Supplementary Note: Sequential Mutations in a 63-Residue Minibinder Against a Bacterial Histidine Phosphatase Family Protein

The target was a histidine phosphatase family protein from Bacteria.

Target sequence: MKTIPHKIFLVAIFLASALTAQAQPTVYVVRHAEKLAKWYDDDTLDDFHPLNAEGEARAKKLADQFAPGAIAAIFSSRTTRALHTALPLSQKLNLPVEVAEACMDTTAIAAFYKNLAQRFKSGQAVVLVSHSNIIPYLLIKAGLAQSCFKEIGIKASSPGEWLLIEGYDNIWKIEKLFAPRKNCEGFARMKF
Starting binder sequence: MDEIEKKHYEKVIEISKKYGVNLRAFLFNLAVLEYREGKIKTLKELVEYAEKLIKENKAFFKQ

Modelled complex:
Amino acid sequence: MKTIPHKIFLVAIFLASALTAQAQPTVYVVRHAEKLAKWYDDDTLDDFHPLNAEGEARAKKLADQFAPGAIAAIFSSRTTRALHTALPLSQKLNLPVEVAEACMDTTAIAAFYKNLAQRFKSGQAVVLVSHSNIIPYLLIKAGLAQSCFKEIGIKASSPGEWLLIEGYDNIWKIEKLFAPRKNCEGFARMKF
Amino acid sequence: MDEIEKKHYEKVIEISKKYGVNLRAFLFNLAVLEYREGKIKTLKELVEYAEKLIKENKAFFKQ
Repeated sequence: MKTIPHKIFLVAIFLASALTAQAQPTVYVVRHAEKLAKWYDDDTLDDFHPLNAEGEARAKKLADQFAPGAIAAIFSSRTTRALHTALPLSQKLNLPVEVAEACMDTTAIAAFYKNLAQRFKSGQAVVLVSHSNIIPYLLIKAGLAQSCFKEIGIKASSPGEWLLIEGYDNIWKIEKLFAPRKNCEGFARMKF
Repeated sequence: MDEIEKKHYEKVIEISKKYGVNLRAFLFNLAVLEYREGKIKTLKELVEYAEKLIKENKAFFKQ
């Protein structure tokens, strides 16, 4: 006669319930640093402008915010200013920079976030280098409520207008990417 | 844009096509920045420095 102890059965039920929890990576979002105003002529090649000296110093400060092993991946838009911002971080962490359309195209964000949850586990974190007119939507698509916009630094000018952030010295943290949200839970804006 | 700057711009586009990815074109673009700052004086030095940056930053390219 084979008997299964109650403790083993209860542990199996508890472990199965824990295994159904969705992976919840942390996402850090940053705006590209200060770019050169002019490159070759005036501004006809906006995507090719590298950082200015202030922007280069800021990119190094960004790298200072993350210890080796703290970040599993670095994502950026394809623009020179965003890639240039990610370069010192990539060098410090010995990680590639992956170009992600979601860093410059709001329509790509939902699919990108689903892929992050498939690639990364709870306790892992990634960095996204993005743009002033994209970052609000990276936050909204992660569950940021409109009531949180002022605290988080999103400008809403009027109904129907796109949203912006300002400044180059903010890191936005999104904890547990797909967690249910109550108000501003799981969002932070940090200075660097 | 003067004739020298125009020639360097056309070279940036050519090099971007030669290496085939925006990440490589990005590193070449940084080498052009060093040229405009006067730290690199010739087109040969510019190309050599860009290729050095690409070689030294293999991690950047997810290789």

Every structure and every binding effect described in this note was computed, and none was measured in an experiment.

1. The first mutant, M1F, changed the binder's N-terminal residue, which lies in a loop ahead of helix 1. The starting design served as the current lead, and its placement on the target was not predicted reliably, so no contacts could be assigned to Met1 with any trust. The mutation exchanged a flexible, nonpolar side chain for a rigid aromatic one. The mutant ranked worse than the current lead, which was kept. Its own placement was equally uncertain, and with no dependable contacts on either side, the reduced predicted binding could not be traced to a particular interaction.

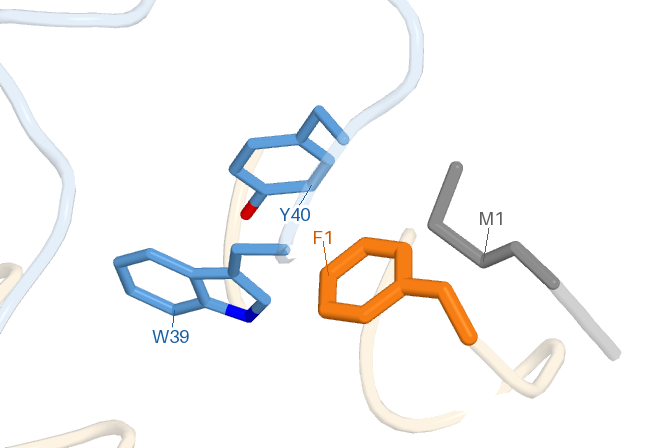
Close-up of M1F, with the old side chain in gray, the new one in orange, and target residues Trp39 and Tyr40 in blue. Each close-up shows one of several predicted models, with close polar atoms joined by dashes; the text counts only contacts that most of the models share.

2. R36L altered a residue near the C-terminal end of the binder's helix 2. Arg36 had no trustworthy contacts in the lead, whose placement remained unsettled. Leucine is nonpolar and carries none of arginine's positive charge. Predicted binding was reduced, and the starting design stayed in place as the current lead. The mutant did not settle into a reliable placement either. Loss of the charge, or of the long side chain that carries it, may have contributed, but no contact was available to confirm this.

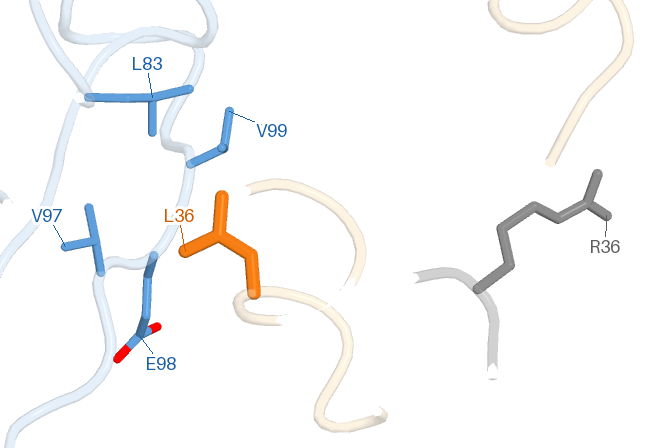
Close-up of R36L, with target residues Leu83, Val97, Glu98 and Val99 drawn.

3. F60V shortened a side chain in helix 4, close to the binder's C-terminus. What Phe60 touched in the lead was not known with confidence. Valine is also hydrophobic, but it is smaller and has no aromatic ring. This mutant ranked worse, so Phe60 was retained. No reliable placement emerged for Val60. The result would be consistent with a need for aromatic bulk at this position, though that remained an inference.

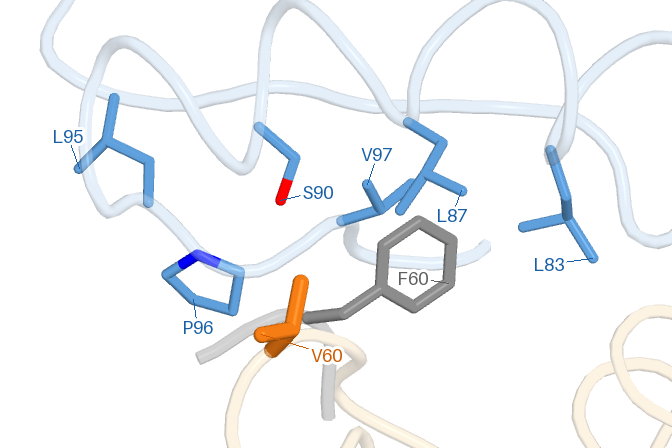
Close-up of F60V, with target residues Leu83, Leu87, Ser90, Leu95, Pro96 and Val97 drawn.

4. F26Y added a hydroxyl group to an aromatic residue in the first half of helix 2. The contacts of Phe26 in the lead were unresolved. Predicted binding was essentially unchanged, and the mutation was not carried forward. The tyrosine version also lacked a dependable placement. Because tyrosine keeps the aromatic ring and most of the size of phenylalanine, a neutral result was chemically reasonable.

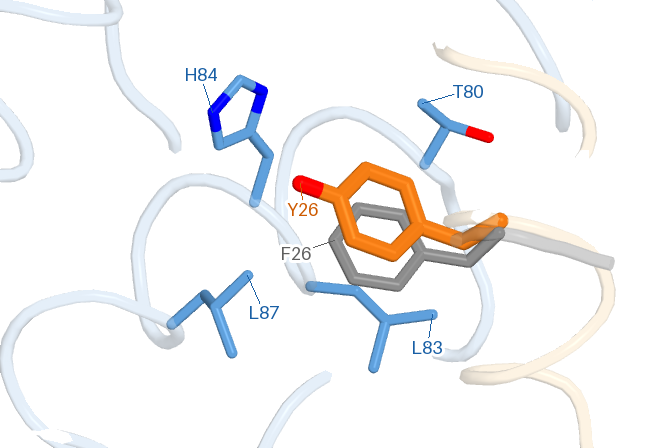
Close-up of F26Y, with target residues Thr80, Leu83, His84 and Leu87 drawn.

5. N57Q lengthened a side chain in the loop just before helix 4. Asn57 had no contacts that could be relied on in the lead. Glutamine carries the same uncharged amide group on a slightly longer chain. The mutant ranked about level with the current lead, which was left as it was. No confident contacts appeared for Gln57. The close chemical similarity of the two residues probably accounts for the small effect.

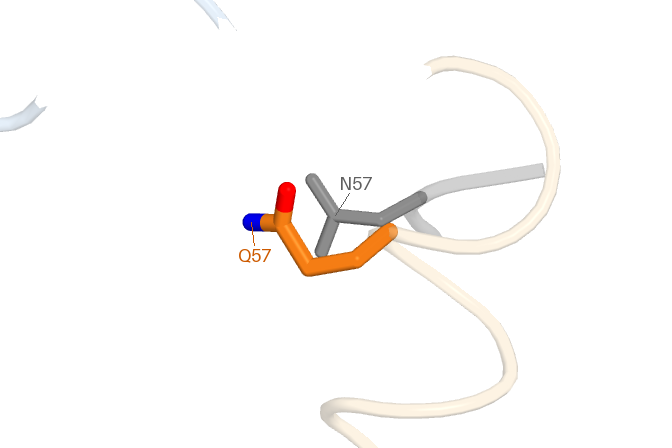
Close-up of N57Q, with no target residue near enough to be drawn.

6. F26K returned to position 26 in helix 2, this time replacing the aromatic ring with a long, positively charged chain. As before, the lead offered no firm picture of what Phe26 touched. Predicted binding was reduced, and phenylalanine was kept. The lysine mutant was not placed reliably on the target. Set beside F26Y, which kept the ring and was neutral, this result suggested that the position favors an aromatic side chain over a charged one.

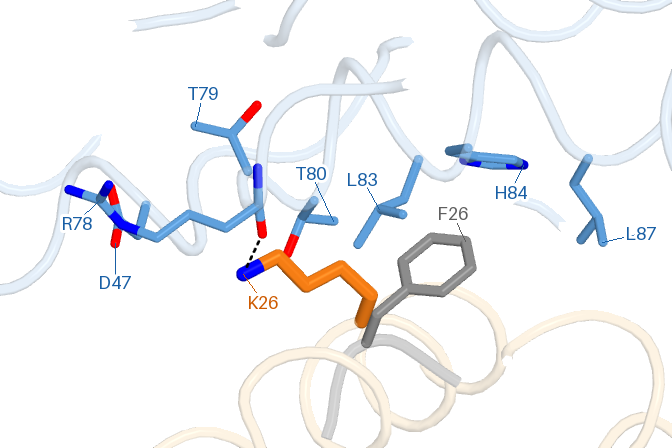
Close-up of F26K, with target residues Asp47, Arg78, Thr79, Thr80, Leu83, His84 and Leu87 drawn.

7. H8R changed a residue in helix 1 of the binder. His8 could not be assigned any target contact with confidence. Arginine is longer and, unlike histidine, positively charged under nearly all conditions. The mutant ranked worse than the current lead and was set aside. Its placement stayed uncertain. The added length or charge may have been unwelcome, but the contacts gave no basis for choosing between them.

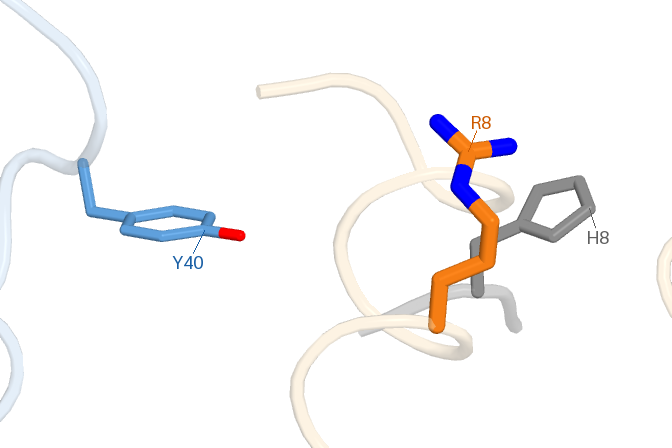
Close-up of H8R, with target residue Tyr40 drawn.

8. F60D put a short, negatively charged side chain at position 60 in helix 4, where the lead still had phenylalanine with unresolved contacts. The outcome was reduced predicted binding, and Phe60 stayed. Asp60 gave no reliable placement. Aspartate lacks both the hydrophobic character and the size of phenylalanine, and F60V, which kept only the hydrophobic character, had also ranked worse. Together the two mutants were consistent with a role for a large hydrophobic residue here.

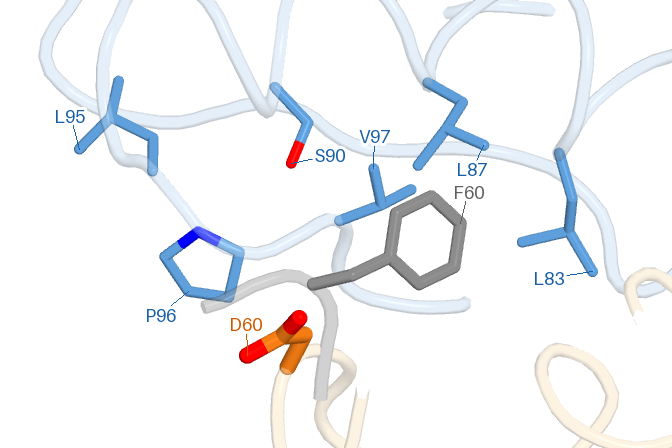
Close-up of F60D, with target residues Leu83, Leu87, Ser90, Leu95, Pro96 and Val97 drawn.

9. E5D shortened an acidic side chain in helix 1 while preserving its negative charge. Glu5 had no dependable contacts in the lead. The mutant and the current lead ranked about the same, and the glutamate was retained. The contacts of Asp5 were just as unclear. Conservation of the charge may explain why so little changed.

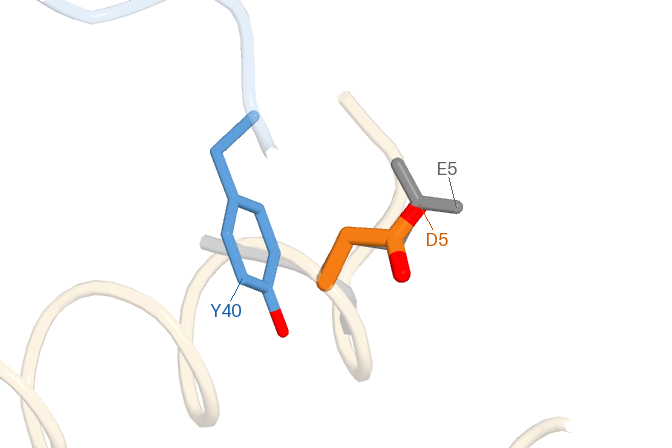
Close-up of E5D, with target residue Tyr40 drawn.

10. E37L replaced an acidic residue at the C-terminal end of helix 2 with a hydrophobic one. No reliable contact was known for Glu37. This mutant ranked better than the starting design and became the current lead. Leu37 itself made no lasting contact with the target, so the improvement in predicted binding did not come from a visible new interaction at this position. An indirect effect, such as removal of a negative charge or a change within the binder, was possible but was not shown.

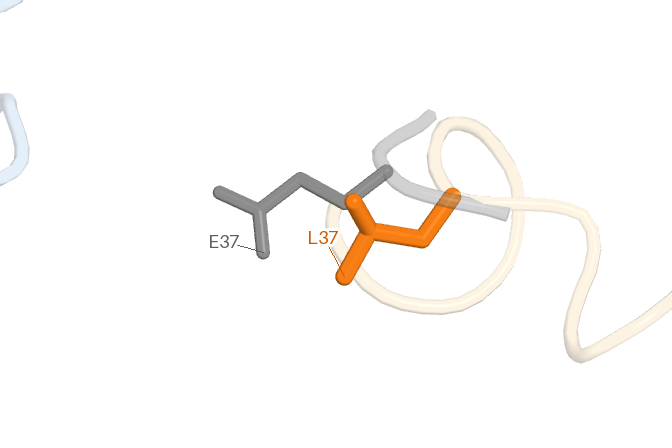
Close-up of E37L, with no target residue near enough to be drawn.

11. A25D, built on the E37L lead, introduced a negative charge in helix 2. Ala25 made no persistent target contact in that lead. The mutant ranked worse, and alanine was kept. Asp25 did not reach the target steadily either, but the surrounding interface shifted. Binder Arg36 came to rest against target Tyr40, while three interactions disappeared: Ile13 with Phe48, Val21 with Val99, and the hydrogen bond from Asn29 to the backbone of Phe48. A charged group may have been poorly suited to this part of the helix, although the losses occurred at other residues.

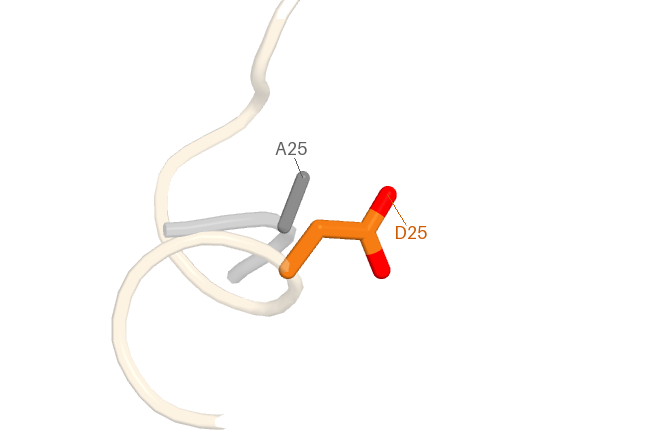
Close-up of A25D, with no target residue near enough to be drawn.

12. N29F replaced a polar residue in helix 2 with a large aromatic one. In the current lead, Asn29 sat against target Phe48 and hydrogen-bonded to that residue's backbone. Predicted binding was reduced by a large margin, and the asparagine was retained. The mutant no longer had a trustworthy placement, so no contacts could be read for Phe29. Phenylalanine's side chain cannot form the hydrogen bond that asparagine made, and it is also bulkier; either difference could have contributed.

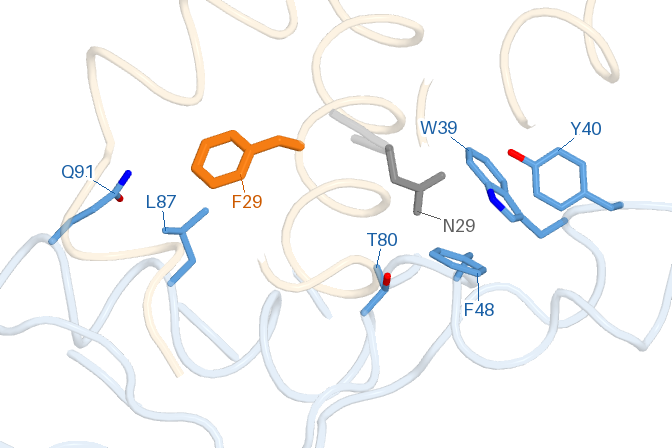
Close-up of N29F, with target residues Trp39, Tyr40, Phe48, Thr80, Leu87 and Gln91 drawn.

13. A50V enlarged a small hydrophobic side chain in helix 3. Ala50 made no steady contact with the target in the current lead. The mutant ranked far better, and valine was carried forward alongside Leu37. Val50 did not touch the target steadily, yet the interface was rearranged. Binder Asn57 now lay against target Leu87, and the backbone of binder Glu56 hydrogen-bonded to target Gln91. Binder Glu34 also came near target Glu56, a pairing of like charges that would not be expected to help. Contacts from Tyr9 to Tyr40, Ile13 to Phe48 and Val21 to Val99 were lost. The extra bulk may have acted through packing inside the binder, but the contacts did not establish this.

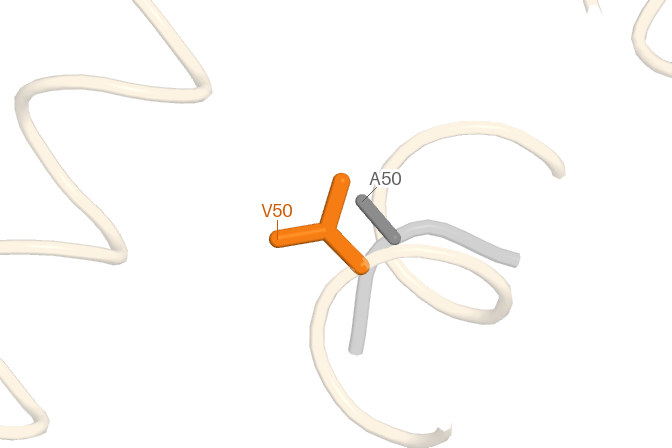
Close-up of A50V, with no target residue near enough to be drawn.

14. N57E changed the loop residue before helix 4 from an uncharged amide to a negatively charged acid of slightly greater length. In the current lead, Asn57 rested against target Leu87 and Gln91. The mutant ranked far worse, and Asn57 was kept. A reliable placement was lost, leaving no contacts to assign to Glu57. Since the similarly long but uncharged glutamine had been neutral in the starting design, the negative charge was the more likely problem, with the caution that the two mutations were tested in different backgrounds.

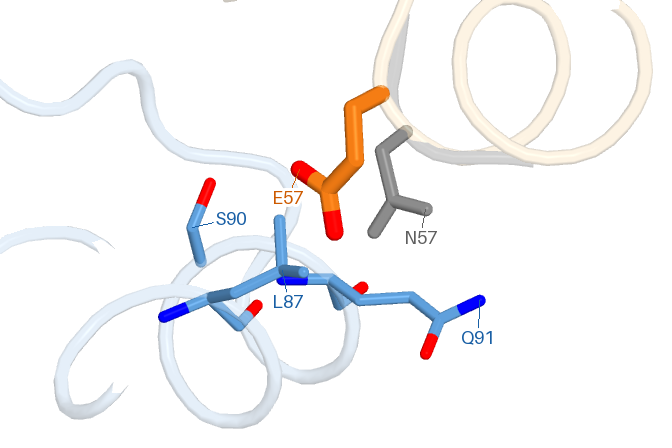
Close-up of N57E, with target residues Leu87, Ser90 and Gln91 drawn.

15. F60Y added a single hydroxyl group at position 60 in helix 4. Phe60 in the current lead packed against target Leu83, Leu87, Ser90 and Val97. Despite the modest change, predicted binding was strongly reduced, and phenylalanine remained. Tyr60 still packed against Leu87, Ser90 and Val97 and gained a hydrogen bond to the backbone of Leu83, but its packing on Leu83 was gone. The contacts of binder Glu34, Glu56 and Asn57 described for the A50V mutant were also lost. A polar group was probably a poor match for this largely hydrophobic site, and the new hydrogen bond did not offset the cost.

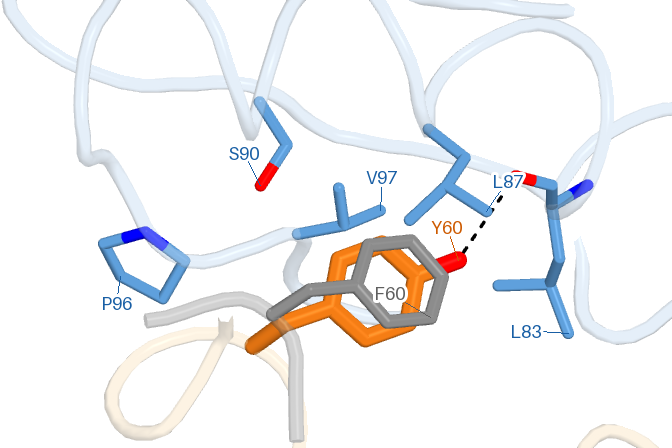
Close-up of F60Y, with target residues Leu83, Leu87, Ser90, Pro96 and Val97 drawn.

16. V32A trimmed a hydrophobic side chain in the middle of helix 2. Val32 packed against target Trp39 in the current lead. The mutant ranked better, and alanine was carried forward. Ala32 still lay against Trp39. Elsewhere, binder Glu5 gained both packing and a hydrogen bond with target Tyr40, and Ala25 met Phe48, while the contact between Ala59 and Pro96 was lost. The smaller side chain may have allowed a better fit around Trp39, with the gains at other residues following from it.

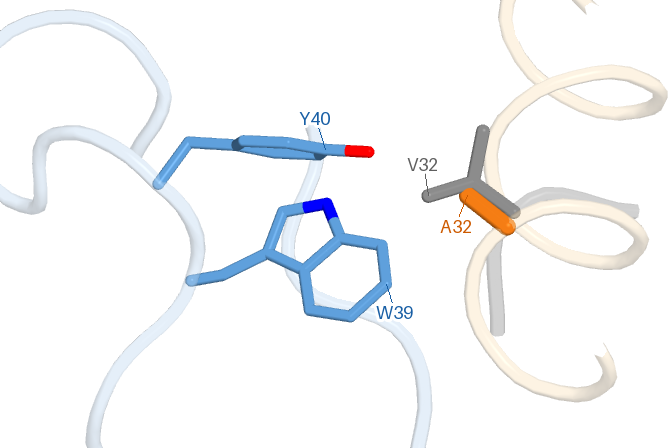
Close-up of V32A, with target residues Trp39 and Tyr40 drawn.

The overall best design was therefore the mutant E37L + A50V + V32A. It ranked far better than the starting design, and its placement on the target was predicted with confidence.

Final binder sequence: MDEIEKKHYEKVIEISKKYGVNLRAFLFNLAALEYRLGKIKTLKELVEYVEKLIKENKAFFKQ

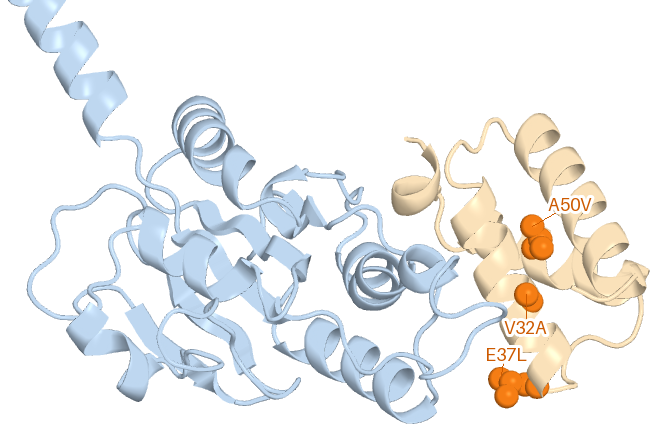
The whole final complex, with the target in pale blue, the binder in pale orange, and the side chains that differ from the starting design as orange spheres.

The predictions favored a binder that presents helix 2 and the C-terminal segment to a largely hydrophobic surface. Phe60 was the clearest anchor, set among target Leu83, Leu87, Ser90 and Val97. Valine, aspartate and tyrosine all ranked worse there, so the site appeared to want a large, purely hydrophobic aromatic residue. Phe26 packed on Thr80, Leu83 and His84; tyrosine was tolerated in the starting design, but lysine was not, which points to an aromatic ring and away from positive charge.

Asn29 suited a more polar spot, with hydrogen bonds to Trp39, Thr80 and the backbone of Phe48, and a bulky phenylalanine should be avoided there. Asn57, beside Leu87 and Gln91, favored an uncharged amide over an acid. Around Trp39 and Tyr40, the final model used Met1, Glu5, Phe28, Leu33 and Arg36, with a small residue preferred over valine at position 32. Position 25, facing Phe48, favored small and uncharged alanine over aspartate.

Two of the three accepted mutations, E37L and A50V, made no steady target contact when introduced, so residues away from the interface also deserve attention, even though their mechanism was unresolved. The nearness of binder Glu34 to target Glu56 remained a possible weakness that no mutant tested. Lessons drawn from the starting design, whose placement was uncertain, are more tentative than those drawn from later leads.